# Editing a nanobody against a tail assembly chaperone

The target was a tail assembly chaperone from Sphingomonadales, or possibly one domain of it.

Target sequence: MDLDPQKVLLAAFPLDDVIAALDDWWAKEKEDAALPDDPPAQPDIMKPEVEIDSHRAVRALITLQEVVKIEIPESVIKEGGYDDFDEMKAHLVPQVKALFDKERDKQEKQHA

The site was mostly helical. It combined a stretch from Asp84 to Lys102, where charged side chains surround Ala90, Val93 and Pro94, with a hydrophobic patch of Phe13, Leu15 and Ile19.

Starting nanobody: EVQLVESGGGLVQAGGSLRLSCVASGIISSSGLMAWYRQPPGNERDWVATIINGKEYSADSVKGRFTVSRDNAKNTLYLQMNSLEPEDTATYYCWDFLRDIWGQGTLVTVSS

Here is the predicted structure of the unmutated complex.
């Protein structure tokens, strides 16, 4: 690809950074939820059913906004939150990508 | 060198059903995130549905009507569309999150 100063061909969706940010956020959230006096649950692979309520999910949007450099409305968060992190990623990542692409298209119109 | 090829689009009457396929030319992760998007004529591309770890999630506009599934043995992602409405008319694209690649799209036209 030609690295042209044309602003209309600016950033691709920063997928790797989005995933890294969500994974880092989740690691910290699990750390905060796992108090030192909590016993190890089962030795087996239990689904880590740590719920992600809407207040917790809103904090992740702050992290994502720093990565994608666009505002992400709280309305993208599922009412009542999520049952696990996989659900949160499956619901949130595609919507953030759609918002990013729409904002990039608007900037292309400004340039044209 | 993975490529995604969508197929199954066409003309269908309102209330009808259609199944789209997205075939990958290489190995895809059974636990990876894949998604369907659609772009109605003259409009922006919007998220439709996502599958991760065998669980499917969909946008409110298609919830209960569209179902995403995956056949790992065939490296194929499906979108089963039921109770189709003229507003579902769009070019449908699949997206592989791990490789950040898109297919070329398949056109669905729903006539009244």

Residues are numbered sequentially along each chain, not by an antibody scheme. All structures were computed, and every outcome came from comparing predicted interfaces rather than from measurement. Edits were always to the binder, and each step began from the best design so far.

Step 1. Lys55→Asn and Trp95→Thr replaced a salt bridge to target Asp84 and a ring lying against target Leu15 and Lys97. Predicted binding deteriorated, and the starting design stayed. The variant could not be placed reliably, so no contacts explained the loss.

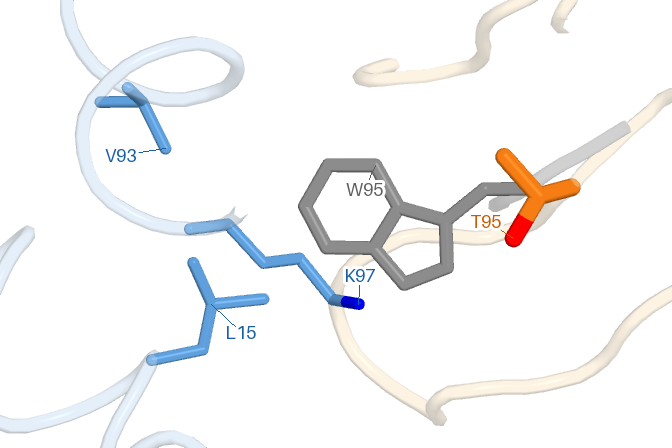
Trp95→Thr near target Leu15, Val93 and Lys97, with the old side chain gray, the new one orange and target residues blue. The close-ups each come from a single predicted structure, whose polar contacts are dashed; a bond that most other predictions lack is treated as absent in the text.

Step 2. Trp95→Tyr and Phe97→Tyr changed two CDR3 rings that both touched target Leu15, with the first also reaching Lys97 and the second Ile19. The change hurt modelled binding and was dropped. No dependable pose emerged, though hydroxyl groups may have suited this greasy surface poorly.

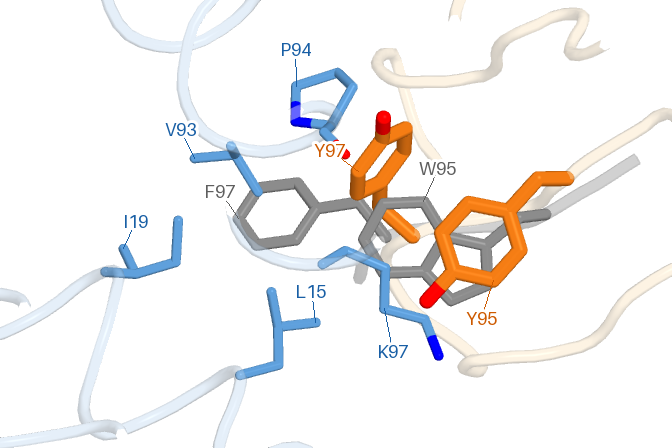
Trp95→Tyr and Phe97→Tyr beside target Leu15, Ile19 and Lys97.

Step 3. Ile52→Tyr altered a CDR2 contact with target Asp86, and Leu98→Asp a CDR3 residue without a steady partner. The computed outcome was positive for binding, and both edits were kept. Tyr52 lay across target Asp86, Lys89 and Ala90 and hydrogen-bonded to Lys89, while Asp98 only grazed Leu15. Binder Lys55 lost its salt bridge. The tyrosine's broader reach was a plausible cause, though it was not tested alone.

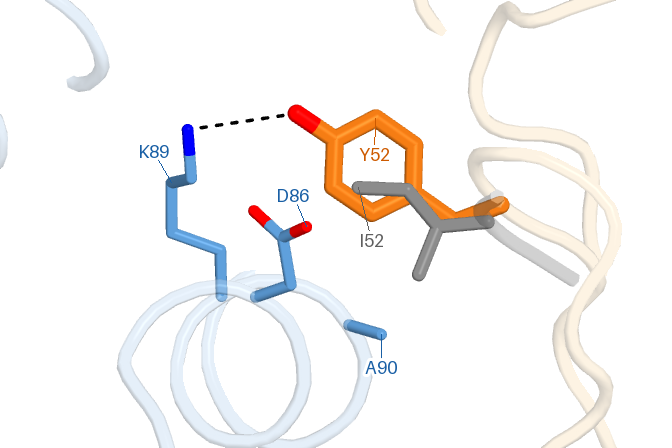
Ile52→Tyr beside target Asp86, Lys89 and Ala90.

Step 4. Asn53→Tyr and Asp100→Tyr replaced a hydrogen bond to target Asp86 and a salt bridge to target Lys97. Predicted binding deteriorated sharply, and the pair was discarded. The pose was too uncertain to interpret, but trading small polar partners for bulky rings may have been costly.

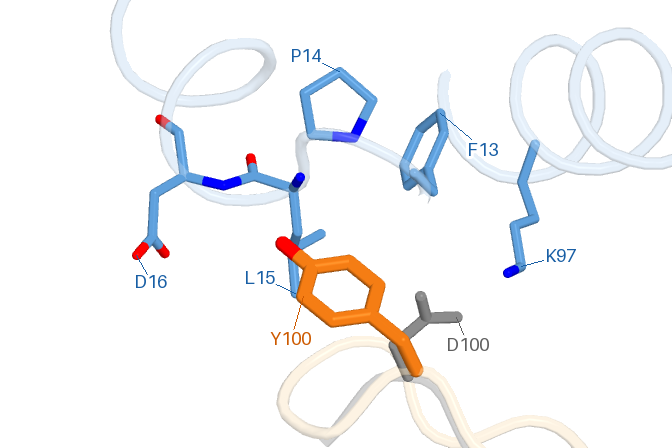
Asp100→Tyr, laid onto the earlier design's pose, near target Leu15, Asp16 and Lys97.

Step 5. Phe97→Ile removed a ring that by then touched target Leu15, Ile19 and Val93. The change was about neutral for modelled binding and was not kept. The pose shifted, Ile97 met target Pro94 and Lys97, and binder Tyr37 moved its hydrogen bond from the Pro94 backbone to Gln95. New contacts apparently offset the lost ones.

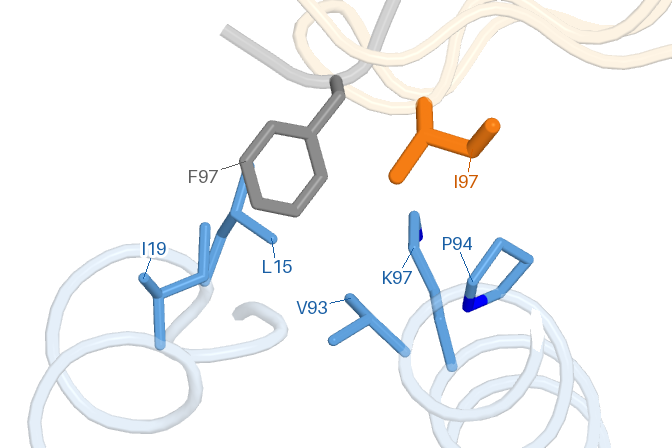
Phe97→Ile among target Leu15, Ile19, Val93, Pro94 and Lys97.

Step 6. Asn53→Lys changed the hydrogen-bond partner of target Asp86, and Phe97→Leu the ring on target Leu15, Ile19 and Val93. The computed result favored binding, and both edits were carried forward. Lys53 formed a salt bridge with Asp86, Leu97 kept the Leu15 contact, and binder Leu33 reached target Ala90. Either charge pairing or an easier fit for leucine could have contributed.

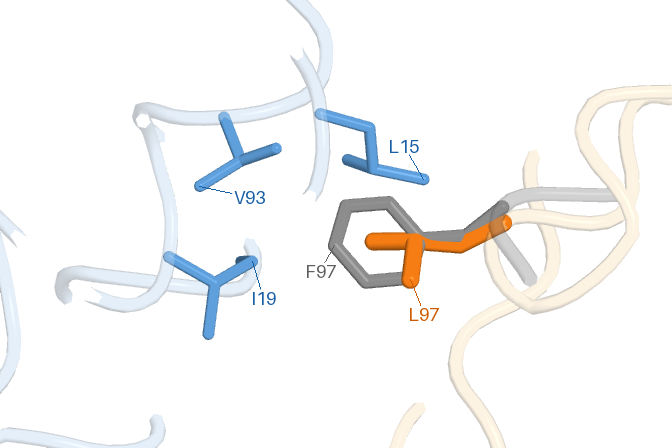
Phe97→Leu beside target Leu15, Ile19 and Val93.

Step 7. Leu33→Asp and Thr50→Val changed two residues resting on target Ala90, where the threonine also hydrogen-bonded to the backbone. Predicted binding fell steeply, and neither was kept. In a shifted pose, Asp33 had no steady contact and Val50 touched Ala90 without the bond. Placing a charge near a nonpolar surface may have compounded the loss of the hydroxyl.

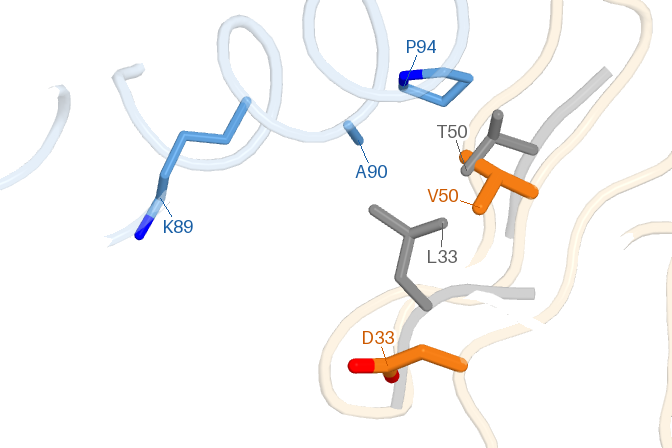
Leu33→Asp and Thr50→Val near target Lys89, Ala90 and Pro94.

Step 8. Lys53→Arg and Leu97→Asn altered the salt bridge to target Asp86 and the contact with target Leu15. The change was roughly neutral for predicted binding and was not adopted. Arg53 kept the bridge and Asn97 still touched Leu15, which probably explained the tolerance.

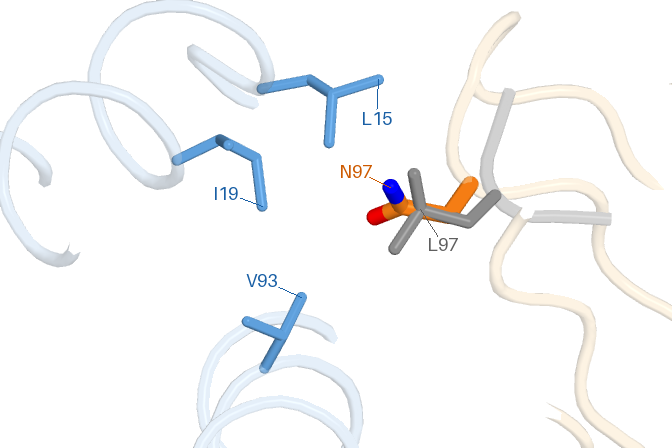
Leu97→Asn beside target Leu15, Ile19 and Val93.

Step 9. Tyr52→Leu shrank the residue on target Asp86 and Ala90, and Leu97→Val the one on target Leu15. The computed outcome was strongly negative for binding, and both were dropped. The pose moved, leaving Leu52 on Ala90 alone and Val97 without a steady partner, and salt bridges to target Lys97 and Lys102 disappeared. The shorter side chains may have lacked the reach to seat the binder.

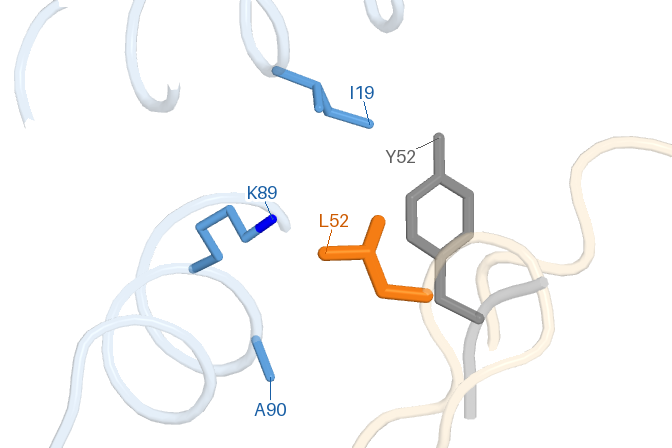
Tyr52→Leu, with the old binder laid onto the new pose, near target Ile19, Lys89 and Ala90.

Step 10. Thr50→Val, now alone, removed the hydroxyl bonded to the backbone of target Ala90. Predicted binding deteriorated, so threonine stayed. Val50 touched target Ala90 and Pro94, while binder Glu44 lost its bridge to Lys102 and sat near the like-charged Asp105. Because valine closely matches threonine in shape, the missing hydrogen bond was a likely contributor.

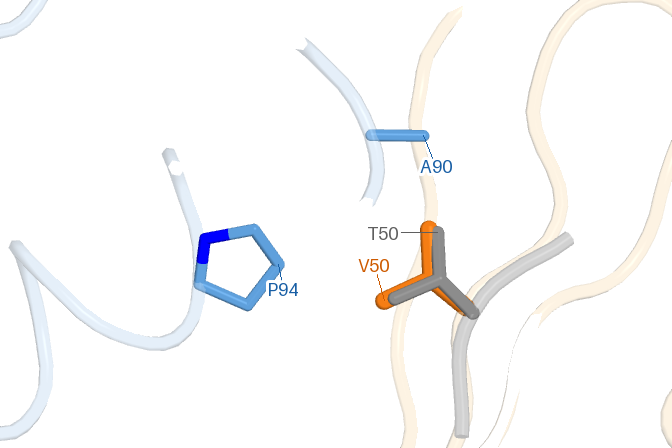
Thr50→Val beside target Ala90 and Pro94.

Step 11. Thr50→Met replaced the same hydroxyl at target Ala90, and Trp95→Asp a ring then lying on target Pro94 and Lys97. The change made little difference to modelled binding and was not kept. Met50 covered Ala90 and Pro94. Asp95 took over the Lys97 salt bridge from binder Asp100, although it lay near target Asp101. These contacts may have compensated for the lost bond and ring.

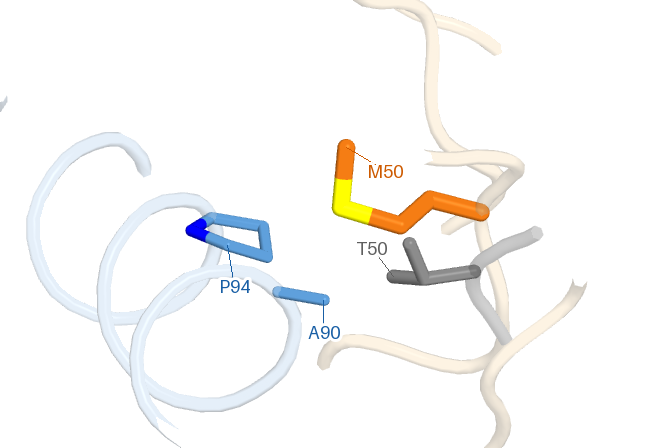
Thr50→Met beside target Ala90 and Pro94.

Step 12. Arg99→Pro changed a CDR3 residue that made no lasting target contact. Against the best design so far, the computed outcome was positive for binding, and the edit was kept. Pro99 had no steady contact either, but binder Leu97 gained target Ile19, Asp98 settled on Leu15, and Tyr52 regained Lys89, while binder Leu33 and Trp47 lost some packing. Proline restricts the backbone, so it may have held the loop in a shape that presented its neighbors better.

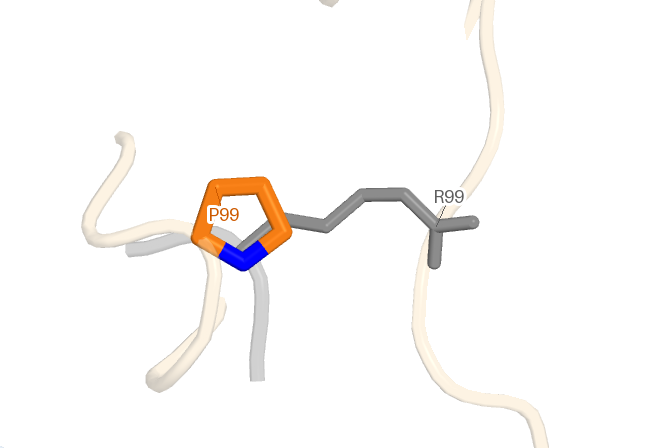
Arg99→Pro, with no target residue close enough to be drawn.

Step 13. Tyr52→Ser removed the ring spanning target Asp86, Lys89 and Ala90, and Tyr57→Gln the ring on target Glu87 and Ala90. Predicted binding weakened, and both tyrosines stayed. Ser52 merely brushed Ala90, while Gln57 bonded to the Glu87 backbone and touched His91. The new contacts apparently could not replace the aromatic coverage of the helix.

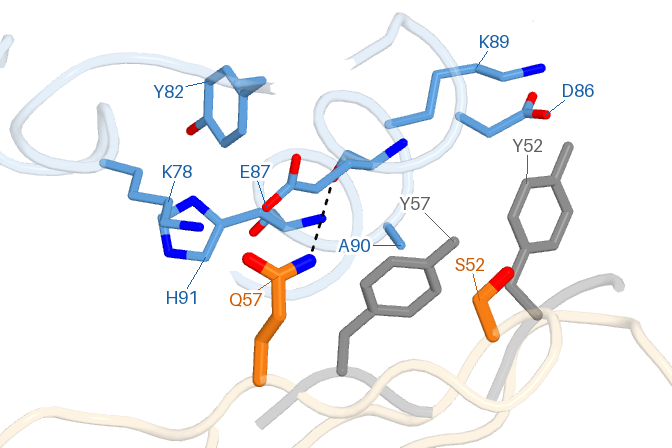
Tyr52→Ser and Tyr57→Gln near target Asp86, Glu87, Lys89, Ala90 and His91.

Step 14. Thr50→Met and Asp100→Gln changed the backbone bond to target Ala90 and the salt bridge to target Lys97. The change greatly hurt modelled binding and was discarded. Met50 touched Ala90 and Gln100 hydrogen-bonded to Lys97, but the pose shifted and binder Tyr37 left target Pro94. Methionine had been tolerated in step 11, where an aspartate still paired with Lys97, which suggested that this charge mattered.

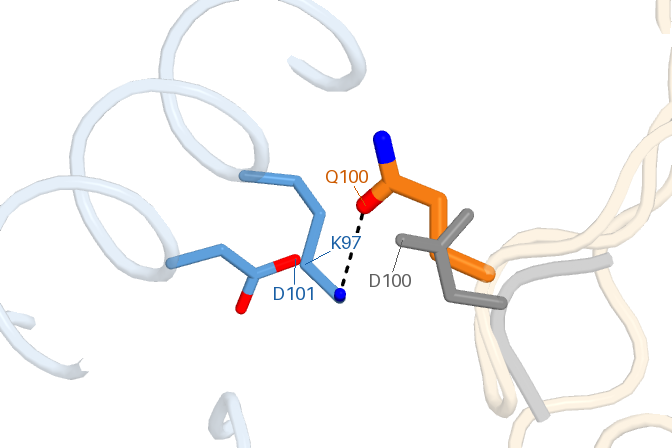
Asp100→Gln, with the old binder laid onto the new pose, near target Lys97 and Asp101.

Step 15. Thr50→Gly removed the side chain bonded to target Ala90, and Leu97→Val shortened one that now spanned target Phe13, Leu15, Ile19 and Val93. The computed effect on binding was strongly negative, and neither was kept. Gly50 made no steady contact and Val97 retained only Leu15. Thinning two parts of the interface together probably caused the drop.

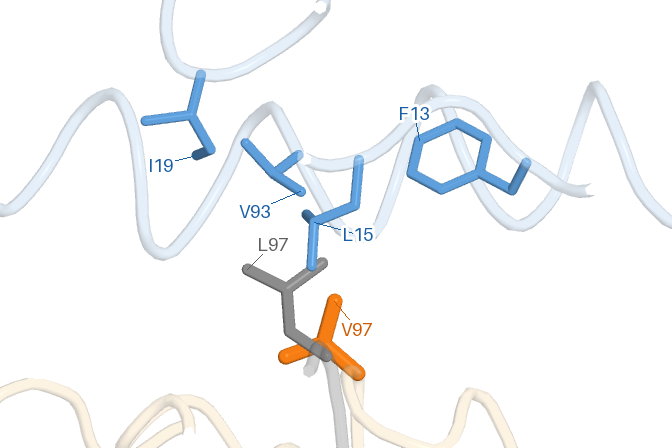
Leu97→Val among target Phe13, Leu15, Ile19 and Val93.

Step 16. Thr50→Tyr and Tyr57→Lys changed the hydrogen-bond partner of target Ala90 and the ring on target Glu87 and Ala90. Predicted binding deteriorated markedly, and both were dropped. The binder took a different pose, with Tyr50 bonding to target Asp86 and Lys89 and Lys57 touching Asp86. A ring at position 50 may not have fitted the earlier arrangement.

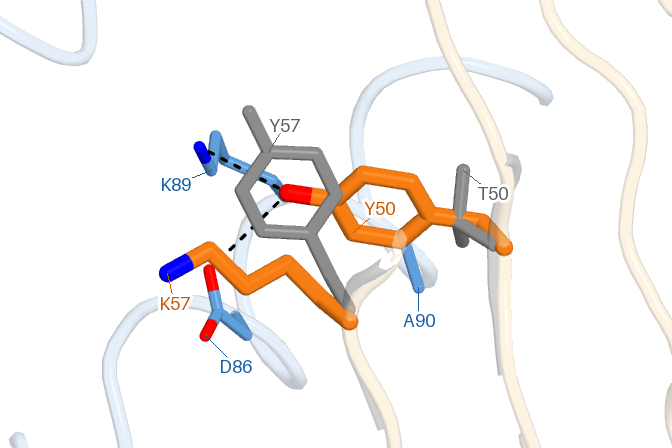
Thr50→Tyr and Tyr57→Lys, with the old binder laid onto the new pose, near target Asp86, Lys89 and Ala90.

Step 17. Lys53→Arg altered the bridge to target Asp86, and Asp98→Trp replaced an acid touching target Leu15 near the like-charged Asp16. The change hurt predicted binding and was not kept. Arg53 preserved the bridge, and Trp98 lay against Leu15 and Asp16, so the contacts did not explain the loss. Arginine had been tolerated in step 8, which pointed tentatively to the tryptophan.

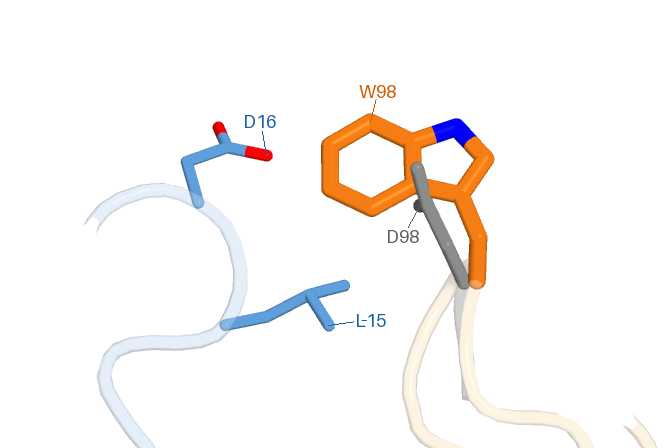
Asp98→Trp beside target Leu15 and Asp16.

Step 18. Thr50→Phe enlarged the residue bonded to target Ala90, and Leu97→Val trimmed the one on the target's hydrophobic patch. The computed outcome was heavily negative for binding, and the pair was discarded. No reliable pose was found. Crowding at one position and reduced reach at the other were both possible causes.

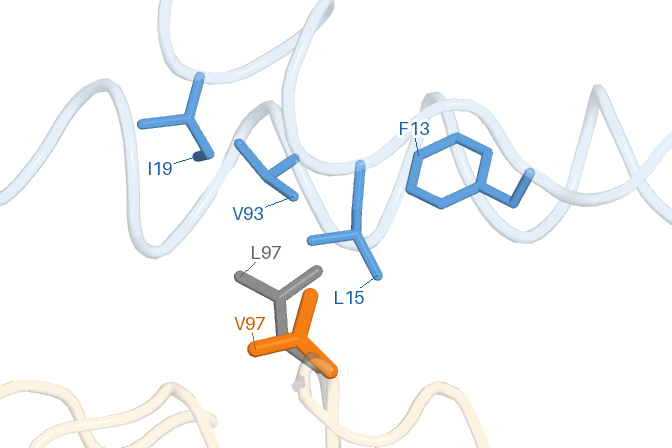
Leu97→Val, laid onto the earlier design's pose, near target Phe13, Leu15, Ile19 and Val93.

Step 19. Lys53→Leu and Tyr57→Glu replaced the bridge to target Asp86 and the ring on target Glu87 and Ala90. Predicted binding remained comparable, and the best design so far stood. Leu53 hardly reached Asp86. Glu57 touched Ala90, His91 and the like-charged Glu87 and bridged to target Lys78, while binder Asp46 paired with target Lys102. The new bridges may have balanced the lost one.

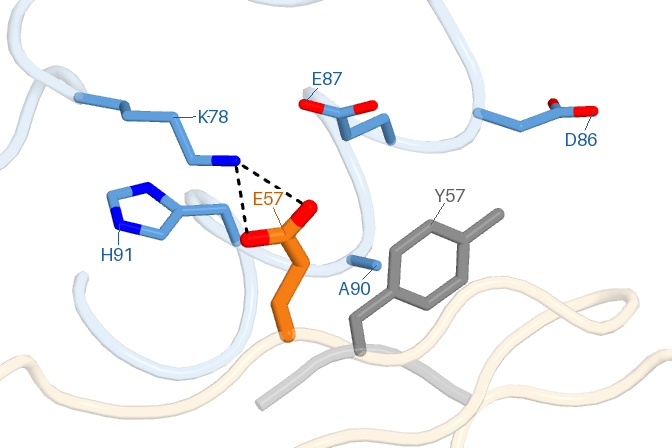
Tyr57→Glu near target Lys78, Glu87, Ala90 and His91.

The best design overall came from step 12 and carried Ile52→Tyr, Asn53→Lys, Phe97→Leu, Leu98→Asp and Arg99→Pro. It was predicted to bind far better than the starting design, and its interface was modelled with confidence.

Final nanobody: EVQLVESGGGLVQAGGSLRLSCVASGIISSSGLMAWYRQPPGNERDWVATIYKGKEYSADSVKGRFTVSRDNAKNTLYLQMNSLEPEDTATYYCWDLDPDIWGQGTLVTVSS

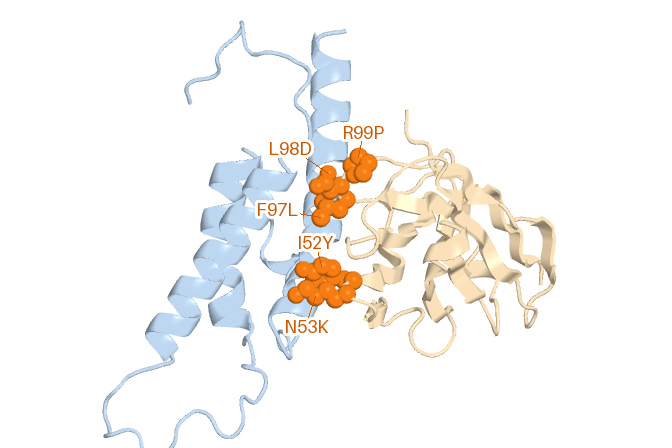
The final complex, with the target pale blue, the binder pale orange and side chains that differ from the start as orange spheres.

Along the target helix, the predictions favored a small hydrogen-bonding Thr50 at target Ala90, flanked by the rings of binder Tyr52 and Tyr57. Binder Lys53 paired with target Asp86, though that bridge and Tyr57 could be replaced together. Framework Tyr37, Glu44, Trp47 and Trp102, which were never edited, joined Trp95 in covering the target from His91 to Lys102.

In CDR3, the predictions favored an acid such as Asp100 facing target Lys97, Leu97 reaching the hydrophobic patch, and Pro99 in the loop, with Asp98 beside target Leu15. They disfavored valine at position 50. On the evidence of paired edits only, they also argued against glycine or rings at 50, smaller residues at 52, valine at 97, threonine or tyrosine at 95, aspartate at 33, tryptophan at 98, and leaving target Lys97 without an acidic partner.